Antibody variants against Arthrobacter acylphosphatase

The target is acylphosphatase from Arthrobacter: MNSPQSPSGSARDQIRVTARVSGLVQGVGFRYRVMRQALKLGLTGTVINQADGSVAITAEGLPSALDGLMEWVRSPSAPGAVENVEERHSPATGEFNGFDAG

The starting antibody Fv, with heavy (HC) and light (LC) chains each numbered sequentially: VH: EVQLVESGGGLVQPGGSLRLSCAASGFTFSRHIMNWVRQAPGKGLEWVGEIINNGSGPTTHYAESVKGRFTISRDDSKNSLYLQMNSLKTEDTAVYYCARTPPLPAYALNPLDNEDPWGQGTTVTVSS VL: DIVMTQTPLSLSVTPGQPASISCKSSQSLKSSFYDTRLNWVLQKPGQSPQRLIYEVSYRASGVPDRFSGSGSGTDFTLKISRVEAEDVGVYYCMQDLNTDTFGQGTKLEIK

Co-folded model of the target and the binder:
């Protein structure tokens, strides 16, 4: 059985977290710190400023690594002032090669 | 096998410029924070700077001793890390190593992420 | 910057005896509940550095179990239960929580 649809070879046991982070989270170094944390946790994905002042995080990797990232985001260590974090989980697609800010 | 190979060192006069390269192999380069570390003759290890990804914005950080003079860049399509050194001083004389930030063992997906590659380094000598 | 302070800076040990090196950081190295960003690096004479221990106590591949790391928060210790001749070199603690910084190094010699 060929499995040509496996895009980067990591999707089978990985998940995706899609999160929207609201509060004072733009212009305070938040995206940089998220990206640095994510790379140390072996995660791929994006962290993107939104027009309404929130930040959207899409991250893929091991469930335990994603738990670590989201715990950090909700912690006092995250820069700025996080007010709310909405997150969803879904299967990873394997589409990301690294972790980028937008 | 995970490898990092530095090159581009040499002899340069104070005020001169030099560009170092680091070729990486055996791991997914784009997923790692990369660093330059140097060691002056007879001295300890000194961190030079980091680059977290191949993007724009505040993706690099530098030690105060090199800020404004050194620029780190990377090309993930070539698995390469670079250090552009300008306005060189005699105190910049050192062996320069590239290194990746150590992975967290609990979160490593690939056994090669537990490897600790250091190259042989490349020597920069700044003297009149 | 996070300042890393090692003691002692020089250590002379009889083969077969234990050795202990202390490292203190100017602020906590804890990143998450289970993630503390403290590493130990060894540079043997004439060689490139090599990571000995990461995440406080996790021995890198090929590192003998006579090496152990411990500590939390700001205070960390590297122990060698029985020093051998091949352990000669300079030992650095290093944090990678916020940028990277190295301690001053501890030179281990055999007497």
């Amino acid at each position: 059985m060929n499995s040509p649809q496996s895009p980067s070879g990591s999707a089978r046991d990985q998940i995706r977290v899609t999160a929207r982070v609201s509060g004072l989270v733009q212009g305070v170094g938040f995206r940089y710190r998220v990206m640095r944390q994510a790379l140390k946790l072996g995660l791929t994905g994006t962290v993107i400023n939104q027009a309404d002042g929130s930040v959207a995080i899409t991250a893929e990797g091991l469930p335990s690594a994603l738990d670590g990232l989201m715990e950090w985001v909700r912690s006092p260590s995250a820069p700025g002032a996080v007010e709310n974090v909405e997150e969803r989980h879904s299967p990873a697609t394997g589409e990301f090669n690294g972790f980028d800010a937008g | 096998e995970v490898q990092l190979v530095e090159s581009g060192g040499g002899l340069v006069q104070p005020g001169g410029s030099l560009r170092l390269s680091c070729a990486a192999s055996g791991f997914t380069f784009s997923r790692h924070i990369m660093n330059w570390v140097r060691q002056a003759p007879g001295k300890g290890l000194e961190w030079v700077g980091e680059i977290i990804n191949n993007g724009s914005g505040p993706t690099t950080h530098y030690a105060e001793s090199v800020k404004g003079r050194f620029t780190i860049s990377r090309d993930d399509s070539k698995n390469s890390l670079y250090l552009q050194m300008n306005s060189l001083k005699t105190e910049d004389t050192a062996v320069y190593y590239c290194a990746r930030t150590p992975p967290l063992p609990a979160y490593a997906l690939n056994p090669l992420d537990n490897e600790d590659p250091w190259g042989q380094g490349t020597t920069v000598t700044v003297s009149s | 910057d996070i300042v890393m302070t090692q003691t002692p800076l020089s250590l002379s040990v009889t083969p077969g005896q234990p050795a202990s090196i202390s490292c203190k950081s100017s602020q906590s190295l804890k990143s998450s509940f289970y993630d503390t960003r403290l590493n130990w690096v060894l540079q043997k004479p004439g060689q490139s550095p090599q990571r000995l221990i990461y995440e406080v106590s996790y021995r890198a591949s090929g590192v003998p179990d006579r090496f152990s790391g411990s500590g939390s928060g700001t205070d960390f210790t590297l122990k060698i239960s029985r020093v051998e001749a091949e352990d000669v070199g300079v030992y650095y603690c290093m944090q990678d929580l916020n940028t990277d910084t190295f301690g001053q190094g501890t030179k281990l010699e055999i007497k």

Every structure and effect here rests on a computer model's assessment of the interface, not on measurement.

1. What does HC P58S, in CDR-H2, do? Result: The predicted effect is negative, and the start remains the running best. Proline rests against target Tyr32, whereas serine finds no lasting partner and the antibody shifts. The proline ring probably helps seat this loop.

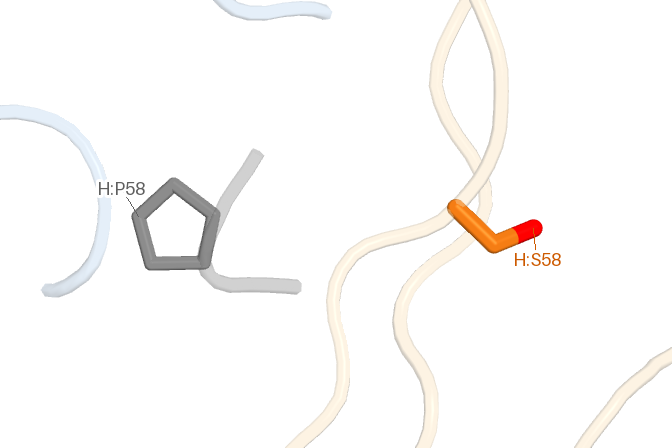
HC P58S, with the old binder overlaid on the new pose, shows the old side chain in gray and the new in orange; target residues, blue in close-ups, are too distant to appear. The close-ups each come from a single predicted structure, whose polar contacts are dashed; a bond that most other predictions lack is treated as absent in the text.

2. How do HC I52L and Y107H fare with LC F33R and N98S? Result: Predicted affinity is higher, and all four carry forward. In CDR-L1, LC Arg33 replaces phenylalanine's packing against target Glu71 with a salt bridge and a backbone hydrogen bond. HC Leu52 keeps target Tyr32 and Met35 while trading Arg36 for Leu39. HC His107 loses the tyrosine's contacts, and LC position 98 stays peripheral. Charge pairing may explain the gain, but no mutation is isolated.

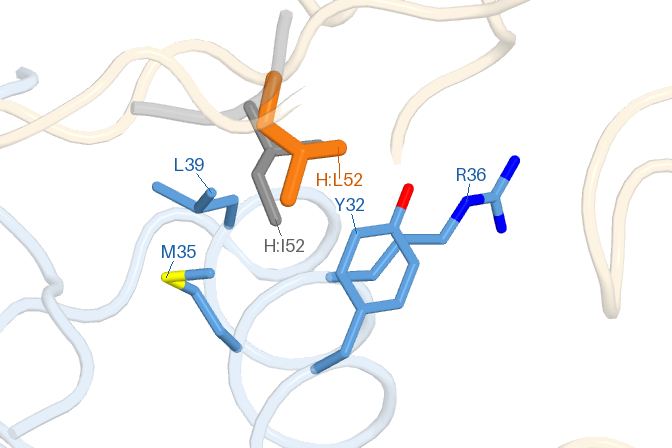
HC I52L with target Tyr32, Met35, Arg36 and Leu39.

3. What follows from HC R31N and N54F plus LC T99A? Result: The variant is predicted to weaken binding greatly. In CDR-H2, HC Asn54 lies against target Met35 and hydrogen-bonds to target Asp100. Phenylalanine cannot make that bond, and neighboring HC Gly55 and Ser56 lose theirs to the same aspartate, a plausible cost. The other two positions only graze the target, before and after.

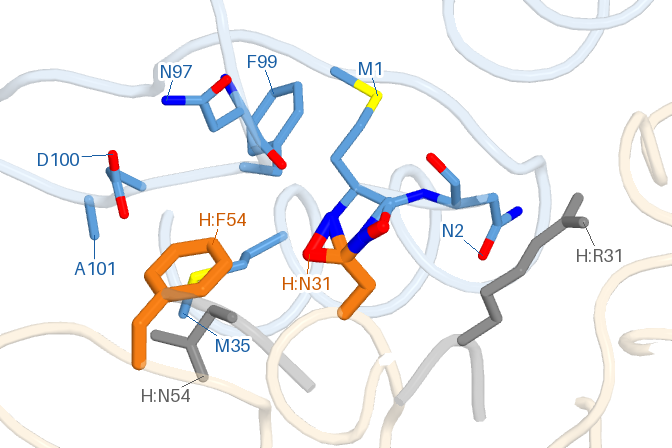
HC N54F and R31N with target residues including Met35, Asn97 and Asp100.

4. Do HC L52R, LC R33K and LC L97I help or hurt? Result: They are expected to hurt badly. The model cannot place the antibody reliably, so new contacts are unknown. Arginine may suit HC Leu52's greasy site on target Tyr32, Met35 and Leu39 poorly, and lysine may not reproduce LC Arg33's hold on target Glu71.

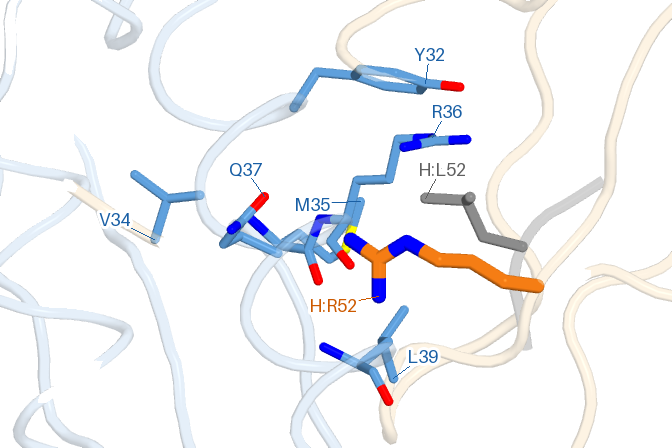
HC L52R, overlaid on the earlier pose, with target residues including Tyr32, Met35 and Leu39.

5. What about HC R31N and L104A with LC R33Y and D100P? Result: Predicted affinity is far lower, with no dependable binding arrangement. The LC mutations remove the charges that pair with target Glu71 and Arg36. In CDR-H3, alanine shortens a side chain that covered target Gln37, Lys40 and Leu41. Any of these losses could matter.

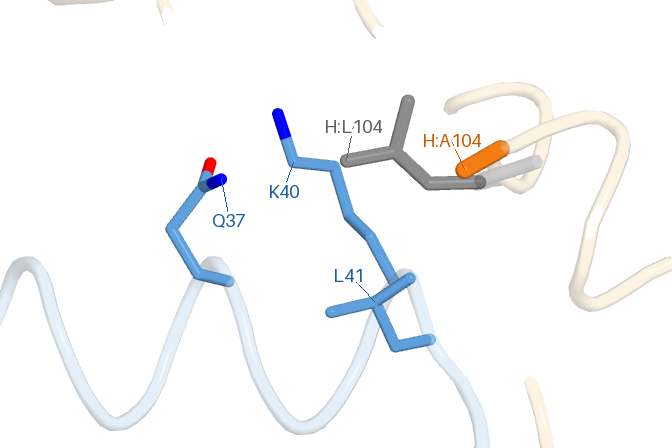
HC L104A with target Gln37, Lys40 and Leu41.

6. And if HC R31N and L104A come with HC L109S and LC L97K? Result: This combination is predicted to be deleterious. HC Ala104 keeps the backbone bond to target Lys40 but loses Gln37, while HC Ser109 gives up leucine's contact with target Pro7. LC Lys97 gains a hydrogen bond to target Ser77, apparently too little to offset thinner packing and the lost salt bridge between LC Asp96 and target Lys40.

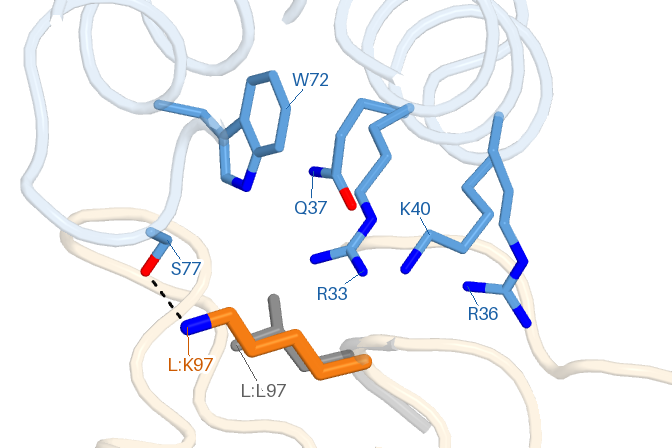
LC L97K with target residues including Arg36, Lys40 and Ser77.

7. How does the design respond to LC K30L, L97R and S98W? Result: The predicted effect is strongly negative, and the antibody's placement is uncertain. Beforehand, LC Lys30 and Leu97 bond through their backbones to target Ser77 and Arg36, respectively. Added positive charge and bulk in CDR-L3 may fit poorly beside target Arg33 and Arg36.

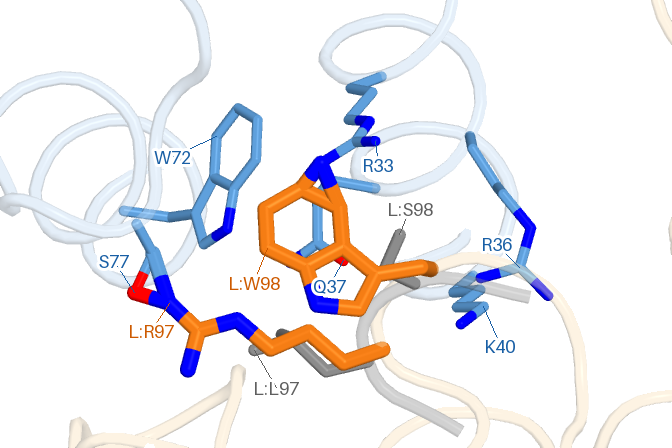
LC L97R and S98W with target residues including Arg33, Arg36 and Ser77.

8. What happens with HC R31H and E50Q plus LC D96E and S98M? Result: They are predicted to weaken binding sharply, leaving no trustworthy pose. Glutamine removes the charge that pairs HC Glu50 with target Arg36, and glutamate lengthens the LC side chain that pairs with target Lys40. Disturbed salt bridges are a reasonable, unproven explanation.

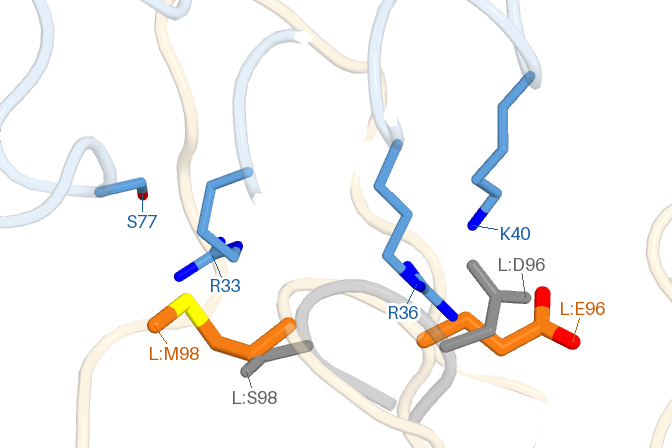
LC D96E and S98M, overlaid on the earlier pose, with target Arg33, Arg36, Lys40 and Ser77.

9. What do HC L104W and P105W do alongside LC S32N and S98W? Result: Predicted affinity is much lower. HC Trp105 reaches target Pro4 and Pro7, LC Asn32 adds target Gly68, and LC Trp98 lies against target Tyr32, Arg33 and Arg36. However, HC Trp104 loses packing against target Gln37 and Lys40, and LC Asp96 loses its salt bridge. The large rings may push the antibody out of a better fit.

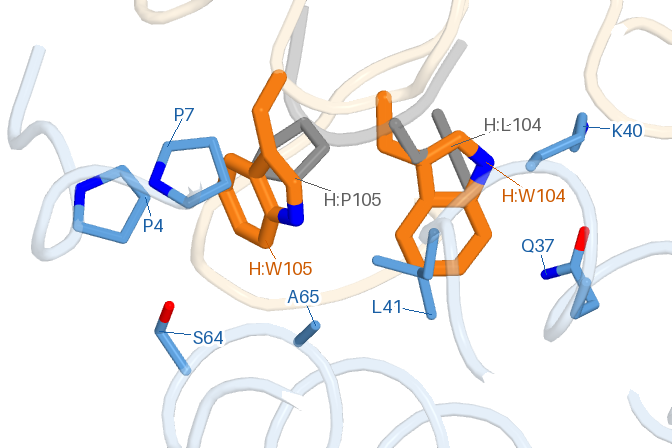
HC L104W and P105W with target residues including Pro4, Pro7, Lys40 and Leu41.

10. What is the effect of HC I33E, in CDR-H1? Result: It is predicted to be highly deleterious, and no reliable complex emerges. Isoleucine sits against target Lys40. Although glutamate might seem a natural partner, much of lysine's side chain is hydrocarbon, and this site probably needs nonpolar packing.

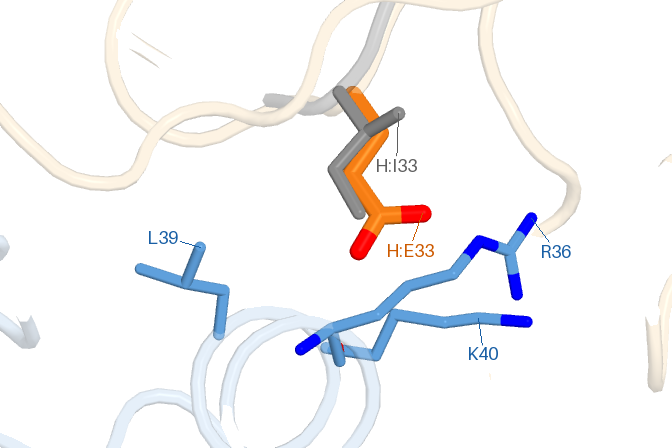
HC I33E, overlaid on the earlier pose, with target Arg36, Leu39 and Lys40.

11. Where do HC E50D, L52I and P102S with LC S28T lead? Result: The variant is predicted to be neutral, so the running best stands. HC Asp50 loses the hydrogen bond to target Tyr32 but preserves the salt bridge to Arg36, and HC Ile52 still covers target Tyr32 and Met35. The other two sites are marginal. Conserving charge and hydrophobicity may explain the tolerance.

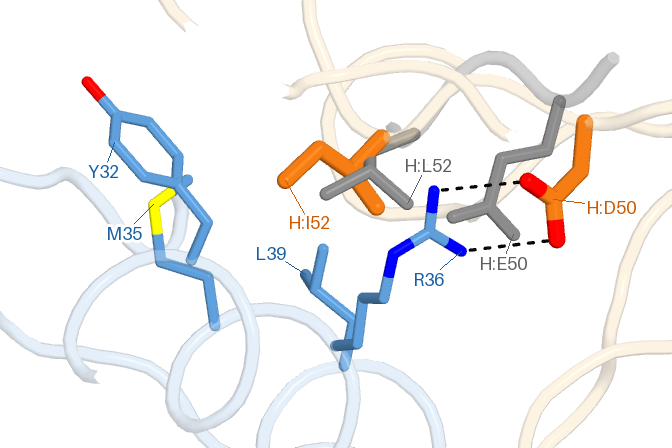
HC L52I and E50D with target Tyr32, Met35, Arg36 and Leu39.

12. How does HC P103D fare with LC S31H and R33Q? Result: The set is expected to hurt severely, and its contacts cannot be modelled with confidence. Glutamine cannot keep the salt bridge to target Glu71, while histidine may crowd the spot where LC Ser31 hydrogen-bonds to target Gln37. Aspartate replaces a CDR-H3 proline that only brushed target Lys40.

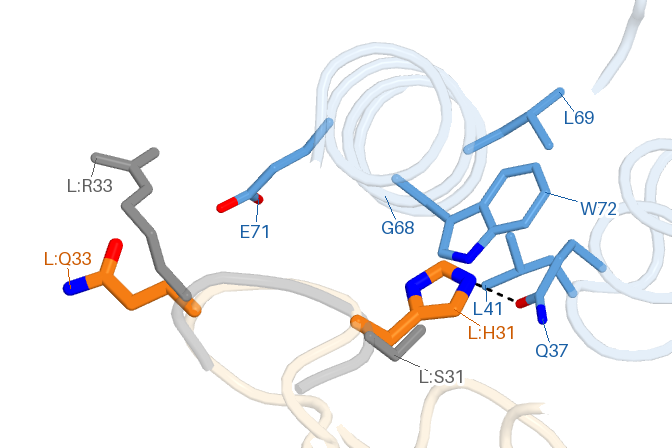
LC S31H and R33Q with target residues including Gln37, Glu71 and Trp72.

13. What does LC S98N, in CDR-L3, do alone? Result: It is predicted to strengthen binding and joins the running best. Serine only skims target Arg33 and Arg36, whereas asparagine rests against target Arg33 and hydrogen-bonds to it. The longer amide seems to supply the needed reach, suggesting that variant 2 advanced despite LC N98S.

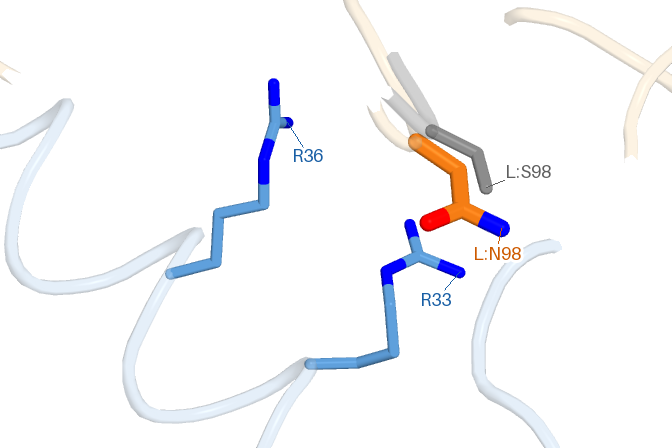
LC S98N with target Arg33 and Arg36.

14. What does HC H107Y, in CDR-H3, do alone? Result: Predicted affinity is far lower, so histidine stays. Tyrosine keeps the contact with target Leu41, adds Ser64 and Ala65, and hydrogen-bonds to the Ser64 backbone. These added contacts do not explain the decline.

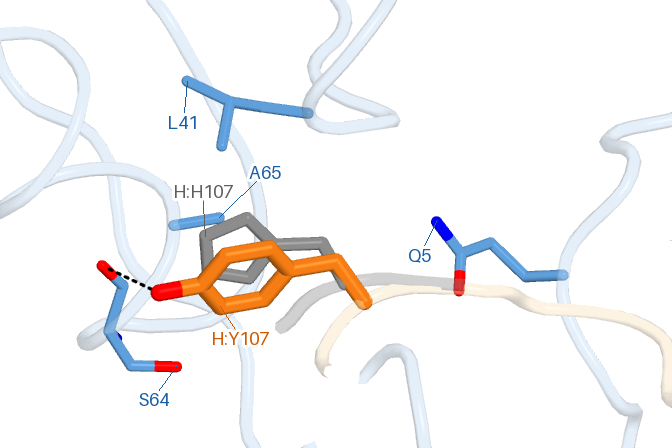
HC H107Y with target Gln5, Leu41, Ser64 and Ala65.

15. What comes of HC N54V and A106T with LC K30E and N98Q? Result: The predicted effect is strongly negative. LC Gln98 loses asparagine's hydrogen bond to target Arg33, LC Glu30 loses the backbone bond to target Ser77, and HC Val54 leaves target Met35. HC position 106 stays marginal. Several losses in a shifted pose probably add up.

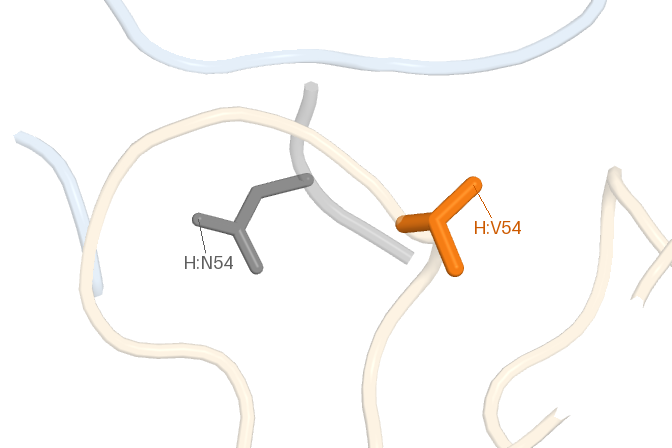
HC N54V, with the old binder overlaid on the new pose and no target residue near enough to show.

16. How do HC P103V and H107Y fare with LC R37Y? Result: Together they are predicted to be beneficial, giving a new running best. In CDR-L1, LC Tyr37 packs against target Lys40, where arginine had placed a like charge. HC Val103 meets target Gly42, and HC Tyr107 covers target Leu41, Ser64 and Ala65 as the pose moves. Relieved repulsion is a plausible contributor. Since HC H107Y alone is expected to hurt, its companions apparently outweigh or alter its effect.

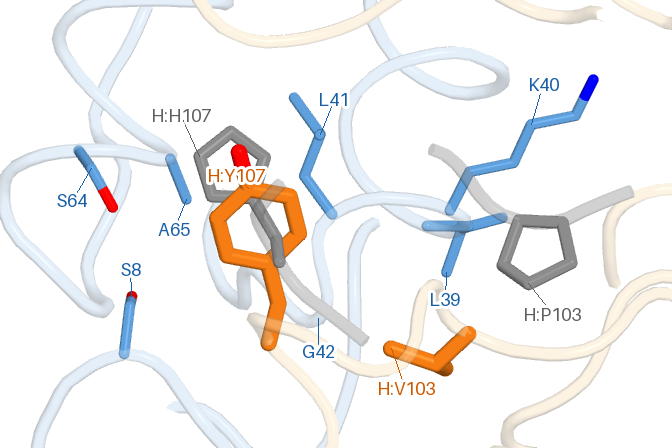
HC H107Y and P103V with target residues including Leu41, Gly42, Ser64 and Ala65.

17. What about HC N53D with LC S31G, L97F and N98L? Result: Predicted affinity is lower. HC Asn53 hydrogen-bonds to the backbone of target Phe99; aspartate loses that bond and sits near target Asp100, probably repelling it. LC Gly31 has only a glancing contact, much like the serine. LC Phe97 and Leu98 add backbone bonds to target Arg33 and Arg36, respectively, but LC Tyr34 loses its bond to target Asp67.

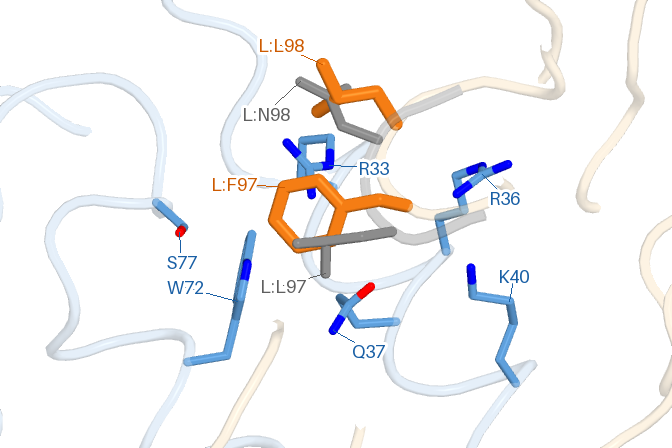
LC L97F and N98L with target residues including Arg33, Arg36 and Ser77.

Variant 16 is the overall best, with far higher predicted affinity than the start and a confidently modelled interface. Its net mutations are HC I52L, HC P103V, LC F33R and LC R37Y.

Its sequence is: VH: EVQLVESGGGLVQPGGSLRLSCAASGFTFSRHIMNWVRQAPGKGLEWVGEILNNGSGPTTHYAESVKGRFTISRDDSKNSLYLQMNSLKTEDTAVYYCARTPVLPAYALNPLDNEDPWGQGTTVTVSS VL: DIVMTQTPLSLSVTPGQPASISCKSSQSLKSSRYDTYLNWVLQKPGQSPQRLIYEVSYRASGVPDRFSGSGSGTDFTLKISRVEAEDVGVYYCMQDLNTDTFGQGTKLEIK

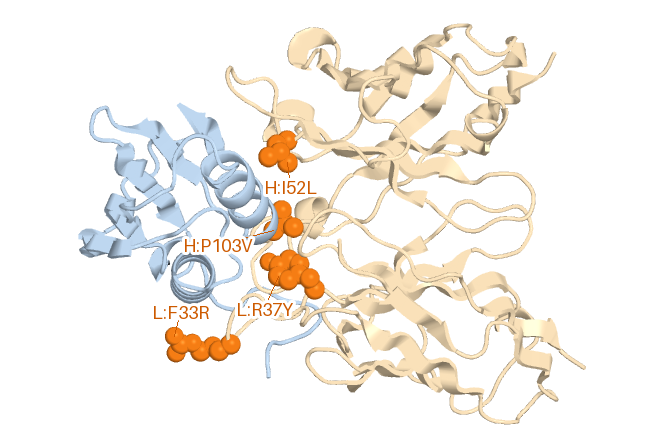
The final complex, with the target pale blue, the binder pale orange and side chains that differ from the start as orange spheres.

The predictions favor a binder that complements the target helix bearing Arg36 and Lys40. Acidic side chains at HC 50 and LC 100 pair with target Arg36, while LC Asp96 pairs with target Lys40 and uncharged HC Ile33 and LC Tyr37 pack against it. Nonpolar HC Leu52 or Ile52 covers target Tyr32 and Met35, with proline preferred over serine at HC 58. Around this core, the model favors LC Arg33 opposite target Glu71, LC Asn98 beside target Arg33, and asparagines at HC 53 and 54. In CDR-H3, it favors designs with medium-sized aliphatic residues at HC 103, 104 and 109, while tyrosine at HC 107 depends on context.

The clearest thing to avoid is glutamate at HC 33. Combined mutations also argue, less directly, against removing salt bridges, placing like charges together and crowding CDR-H3 or CDR-L3 with tryptophans.